# Side-chain replacements in a minibinder for a CopG family ribbon-helix-helix protein

A glutamate stands out among the leucines, isoleucines and valines of the binding site on this CopG family ribbon-helix-helix protein. A 65-residue minibinder lays four strands across this largely hydrophobic surface and reaches the glutamate from a loop.

Target sequence: MPIVSLSFPDQMIKEMDQIQRSGGFAGRSELVRSAIRLLLEDSKEKNALSGHMNAIIVVTHDESNEAPITKLKHEFDDIVKTHIHNKISQSNCVELFLLEGDARKVGSMAHEFQKEDKLKSVKLVAID

Starting binder: SRKERLLAEARRRLEGEDFRFVSVREDPRGIVIAIFVSPEGYVTVFVMSRKGRIQPPLLLLPRRR

Computed backbone of the complex, before any changes:
Amino acid sequence: MPIVSLSFPDQMIKEMDQIQRSGGFAGRSELVRSAIRLLLEDSKEKNALSGHMNAIIVVTHDESNEAPITKLKHEFDDIVKTHIHNKISQSNCVELFLLEGDARKVGSMAHEFQKEDKLKSVKLVAID
Amino acid sequence: SRKERLLAEARRRLEGEDFRFVSVREDPRGIVIAIFVSPEGYVTVFVMSRKGRIQPPLLLLPRRR
Repeated sequence: MPIVSLSFPDQMIKEMDQIQRSGGFAGRSELVRSAIRLLLEDSKEKNALSGHMNAIIVVTHDESNEAPITKLKHEFDDIVKTHIHNKISQSNCVELFLLEGDARKVGSMAHEFQKEDKLKSVKLVAID
Repeated sequence: SRKERLLAEARRRLEGEDFRFVSVREDPRGIVIAIFVSPEGYVTVFVMSRKGRIQPPLLLLPRRR
């Protein structure tokens, strides 16, 4: 079984330790394996989406990090029906994408946003 | 109006919370979206579907830095 070394921000380590204790995990390795299994199950549920759907992706980001938003909006332009942008504080923005189209493409767009480290939060919700 | 109905529900759900109204918008298909933010930067989004159903609010927390 291979050994893998990972680095984490200090605050995330504190959060991991809190979750490990409250969730009854034997150690960090068990916590990480459980987290990966949950992500795999969630990915399988998203990949089981089919047909035509309406959805919303909501993203928050620092005002200076708009470039990834613009790039992904362009890539998925054919499913974006409405784009709402609001500045919510001096440095913080919310973007909302109202989507309509093939469910697999909606899921792909959400996945690409979730991969962006510069975004503060990302949430996908099916509507109707 | 659909906007007024959504905002009334949003304010009822947020009663006692220190959320600030940001915007409300109705798209051409009749979907209504209302956005609120807390002083800590928590964003909540209320959505009314085309059929008039108000979905459970979406709460977005900032990711850790």

All structures and binding outcomes here are computed, with no affinity measurements behind them. Each candidate is built from and compared with the reference, the best design so far, which is initially the starting binder.

## V37M and R65K

The V37M/R65K pair is predicted to reduce affinity sharply. On the binder's second strand, Met37 keeps valine's contact with target Ile88 and also reaches Asn92, but binder Arg20 loses its hydrogen bond to the Ile88 backbone. Binder position 65 has no steady partner before or after. The longer methionine may disturb this edge, though neither replacement is tested alone.

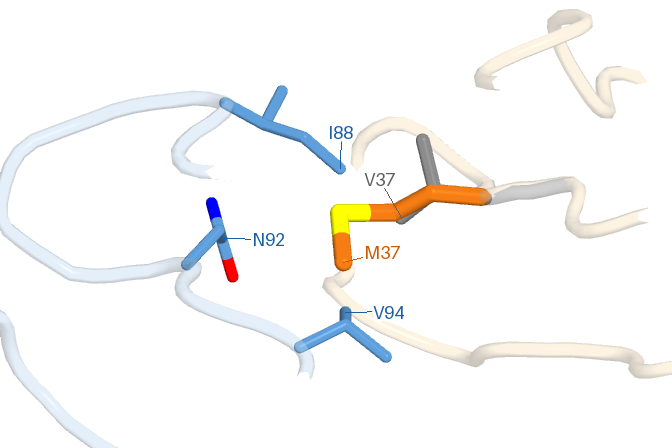
V37M is shown beside target Ile88, Asn92 and Val94, with the old side chain gray, the new one orange and target residues blue. Throughout, dashed lines are the polar contacts of just the one model drawn; the discussion ignores those that don't recur across predictions.

## I33T

Taken on its own, I33T appears to favor binding in the model, and it enters the reference. On the second strand, binder Ile33 touches target Ile56, Ile84 and Leu96, whereas Thr33 rests against Leu96 and Leu98. Binder Asp27 gains a hydrogen bond to target Thr82 and binder Arg29 reaches target Lys81, while binder Val37 leaves target Ile88. The smaller side chain may let its neighbors settle closer.

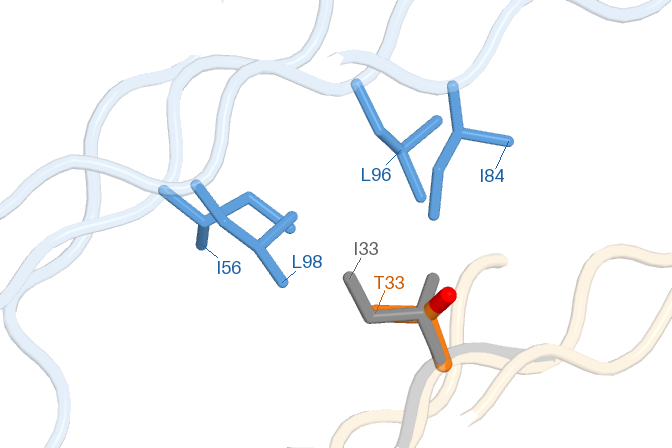
I33T is shown among target Ile56, Ile84, Leu96 and Leu98.

## R50S and L58R

The R50S/L58R candidate is expected to bind far less strongly than the reference. Binder loop residue Arg50 only grazes target Asn54, Glu100 and Asp128, and serine makes no steady contact. On the fourth strand, Arg58 still meets target Val125, but binder Leu60 loses target Thr60. Removing a positive charge near acidic residues and adding one against a valine could both be costly.

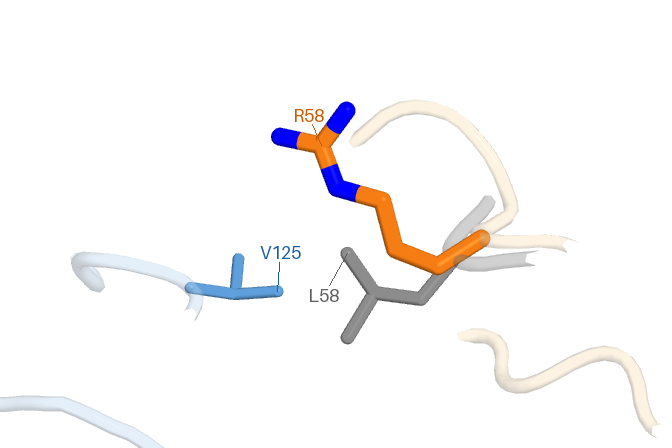
L58R is shown next to target Val125.

## R25W and L60I

Together, R25W and L60I greatly reduce predicted affinity. In the reference, binder Arg25 lies against target Ile84, and binder Leu60 sits among target Val58, Thr60, Ser121 and Lys123. The candidate cannot be placed reliably on the target, so there are no new contacts to explain the loss.

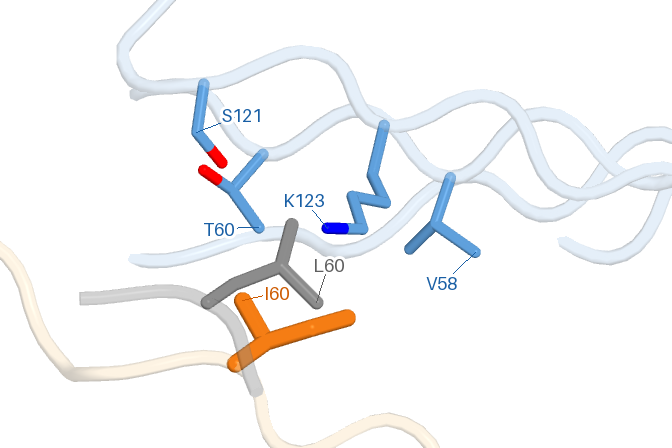
L60I is shown with target Val58, Thr60, Ser121 and Lys123.

## V47T

By itself, V47T appears to disfavor modelled binding heavily. This third-strand binder position trades target Ile127 for Ile56. Threonine matches valine in size but brings a hydroxyl to a hydrophobic patch, which probably carries a desolvation cost. New contacts elsewhere, including a salt bridge from binder Glu17 to target Arg21, do not compensate.

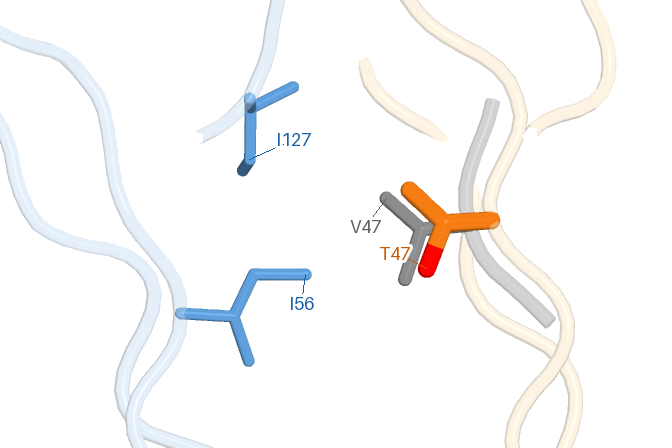
V47T is shown with target Ile56 and Ile127.

## D27H and Q55V

The D27H/Q55V candidate is computed to bind much more weakly than the reference. On the binder's first strand, His27 touches target Ile84 and Leu98 but lacks aspartate's hydrogen bond to Thr82. Binder Val55 gives up glutamine's faint contact with the target's C-terminus. The binder also shifts, and its Arg20 loses the hydrogen bond to target Ile88. The missing Thr82 bond is a plausible cause, but it is not isolated.

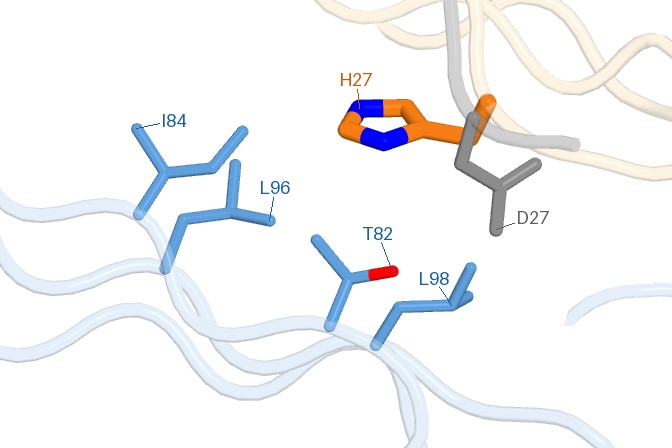
D27H is shown near target Thr82, Ile84, Leu96 and Leu98.

## Q55L and R63E

The combination of Q55L and R63E is predicted to enhance affinity, and both loop replacements carry forward. Where binder Arg63 merely leans on target Lys120, Glu63 forms a salt bridge with it, despite the like charge of target Asp62 nearby. Binder Leu55 brushes the target's C-terminus, much as glutamine does. Binder Val37 and Val43 gain hydrophobic contacts, while Arg20 loses its hydrogen bond. Charge pairing may help, but the credit belongs to both replacements jointly.

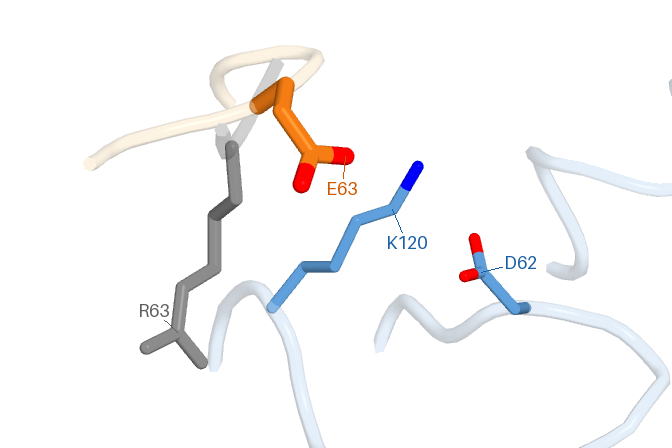
R63E is shown with target Asp62 and Lys120.

## R25H

Alone, R25H appears binding-neutral in the prediction, so the reference stays. Histidine and arginine both lie against target Ile84 from the first strand, suggesting that this contact does not need arginine's charge or length.

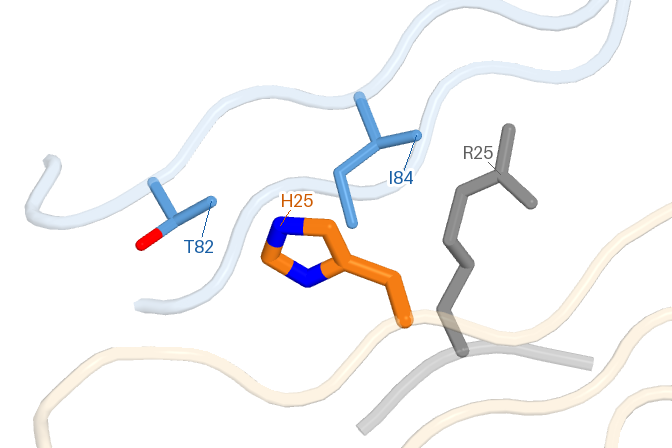
R25H is shown beside target Thr82 and Ile84.

## R25H and L58I

The R25H/L58I candidate is expected to bind more strongly than the reference and takes its place. Binder His25 keeps the contact with target Ile84. Binder Leu58 reaches only target Val125, whereas Ile58 also meets target Val58 and Lys123. Binder Val45 and Leu55 settle onto target Val58 and Ile127, respectively. Since R25H alone is neutral, L58I probably supplies the gain, its beta-branched shape fitting the sheet better.

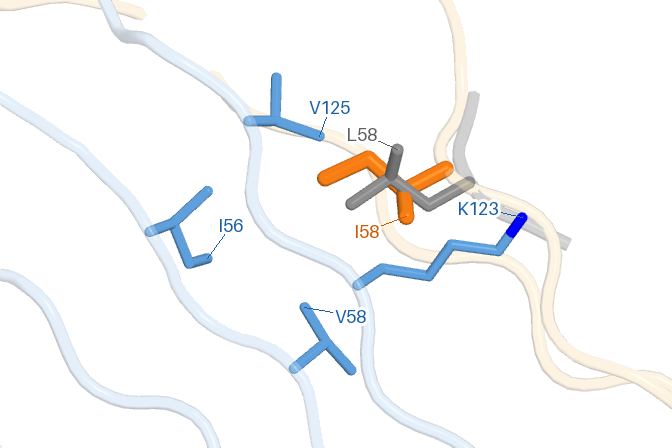
L58I is shown among target Ile56, Val58, Lys123 and Val125.

## R65E

R65E is computed to be affinity-neutral and is not kept. The binder's terminal residue has no lasting target contact with either charge, which likely explains the indifference.

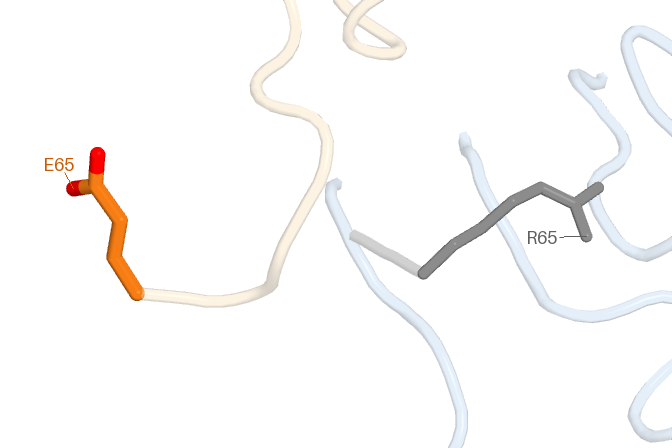
R65E is shown with no target residue close enough to draw.

## S49Y and L61Y

Taken together, S49Y and L61Y appear to disfavor binding in the model. Binder loop residue Ser49 hydrogen-bonds to target Asp128, while Tyr49 instead bonds to Asn54 and lies on Ile127. Binder Ile31 and Val47 both lose Ile127, so the ring may displace existing packing. Binder position 61 only skims target Ser121 in either form.

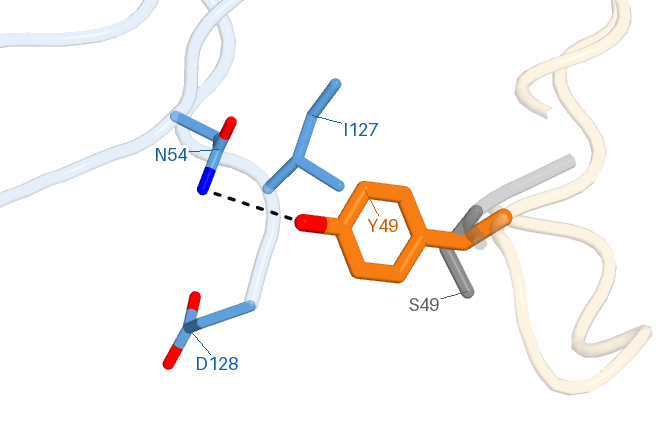
S49Y is shown with target Asn54, Ile127 and Asp128.

## T33V and V47M

The T33V/V47M candidate is predicted to bind less strongly than the reference. Binder Val33 keeps threonine's contacts with target Leu96 and Leu98, while binder Met47 holds target Ile56 but loses Ile127. Hydrogen bonds from binder Asp27 to target Thr82 and from binder Arg50 to target Asn54 disappear. Either the missing hydroxyl or the longer methionine could be responsible.

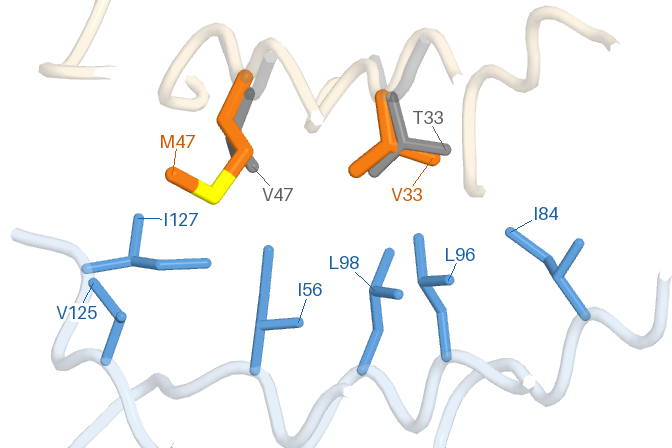
T33V and V47M are shown with target Ile56, Ile84, Leu96, Leu98, Val125 and Ile127.

## R29H and E63K

Pairing R29H with E63K causes a large drop in predicted affinity. Binder loop residue Arg29 forms a salt bridge with target Glu100, hydrogen-bonds to Asn54 and touches Lys81; histidine retains only Lys81. Binder Lys63 gains hydrogen bonds to the backbone of target Asp117 and Leu119, where Glu63 now only grazes Lys120. The pose also shifts. Losing the arginine's polar network may outweigh the new bonds.

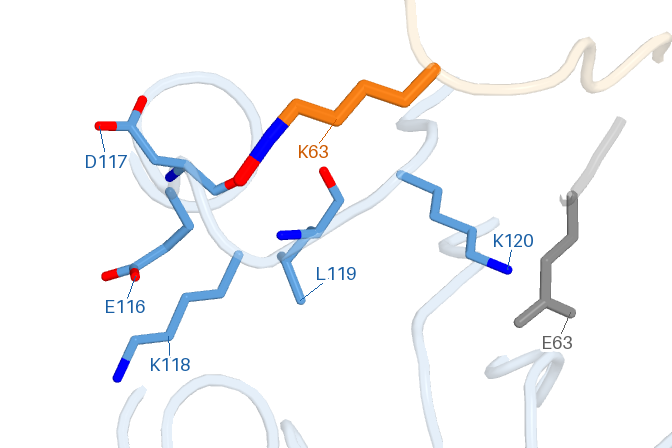
E63K is shown beside target Glu116 through Lys120.

## T33I and V45Y

In combination, T33I and V45Y appear to disfavor computed binding severely. Binder Ile33 keeps target Leu96 and trades Leu98 for Ile84. On the third strand, Tyr45 also keeps Leu96 but trades target Val58 for Val94. Binder Val22 and Ser23 lose their hold on target Asn86, as though added bulk pries the first strand away. Undoing I33T probably contributes, so tyrosine cannot take all the blame.

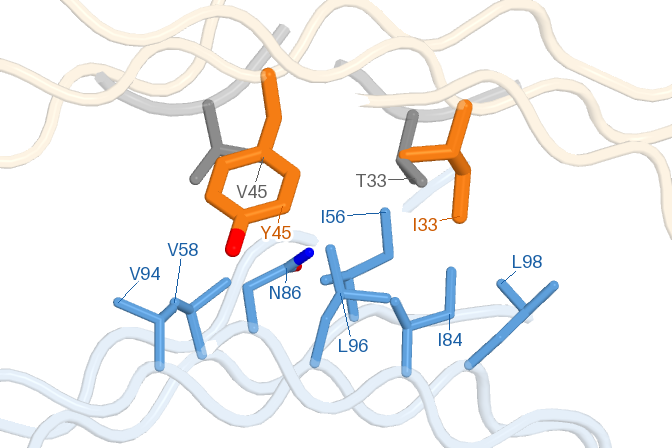
T33I and V45Y are shown with target Ile56, Val58, Ile84, Asn86, Val94, Leu96 and Leu98.

## R29M and K51R

The R29M/K51R candidate is expected to bind far more weakly than the reference. Binder Met29 still touches target Lys81 but cannot reproduce arginine's bonds to Glu100 and Asn54. Binder position 51 remains marginally in contact with target Asp128. That replacement is conservative, making the loss of Arg29 the likelier cause.

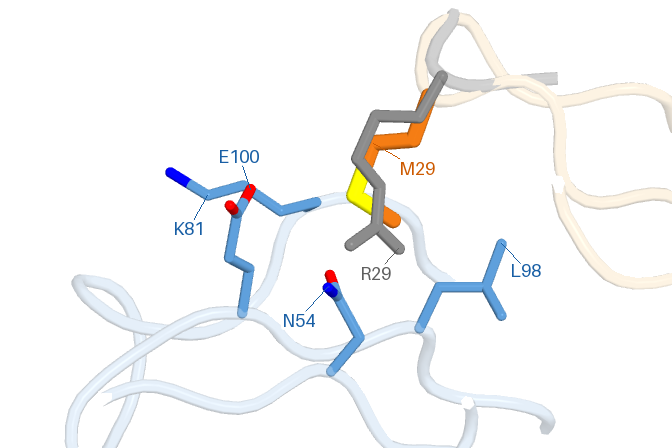
R29M is shown among target Asn54, Lys81, Leu98 and Glu100.

## I58T

I58T is predicted to reduce affinity. Binder Thr58 keeps target Lys123 and Val125 but no longer reaches target Val58, and binder Arg50 loses its hydrogen bond to target Asn54. Beta-branching alone seems insufficient without isoleucine's hydrophobic reach.

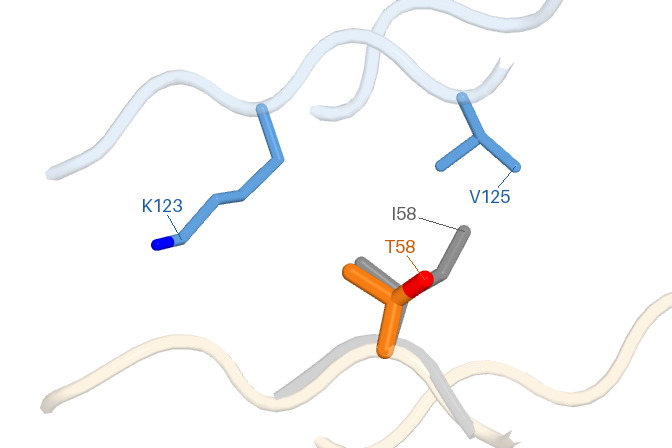
I58T is shown with target Lys123 and Val125.

## The resulting design: R25H, I33T, Q55L, L58I and R63E

The best design carries these five replacements. It has a confidently modelled interface and is predicted to bind far better than the starting binder.

Final sequence: SRKERLLAEARRRLEGEDFRFVSVHEDPRGIVTAIFVSPEGYVTVFVMSRKGRILPPILLLPERR

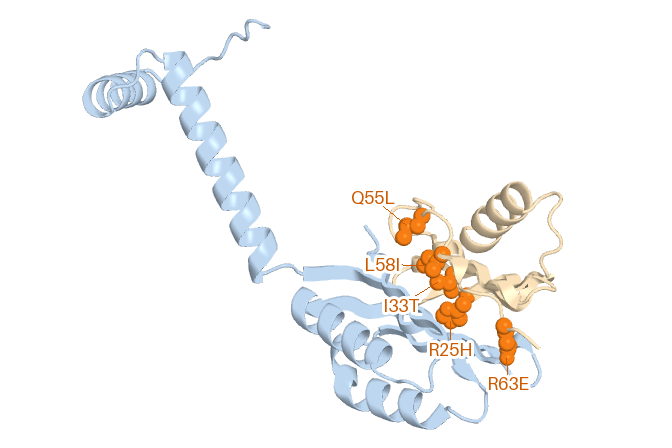
The whole complex is shown with the target pale blue, the binder pale orange and the side chains that differ from the start as orange spheres.

## What this target wants

The predictions favor compact side chains against the target's hydrophobic strands. On the binder, that means threonine at 33 against target Leu96 and Leu98, valines at 45 and 47, and isoleucine at 58 reaching target Val58, Lys123 and Val125. Binder Ile31, Ile35, Leu55 and Leu60 complete the packing.

Around this core, they favor matched polar partners: binder Arg29 with target Glu100 and Asn54, binder Asp27 with target Thr82, and binder Ser49 with target Asp128. These preferences come from paired replacements and are less certain. Binder position 25 accepts arginine or histidine, and position 65 accepts either charge.

The predictions argue against threonine at binder positions 47 and 58 and, more tentatively, against bulky residues at 45, 47 or 49 and against giving up Arg29.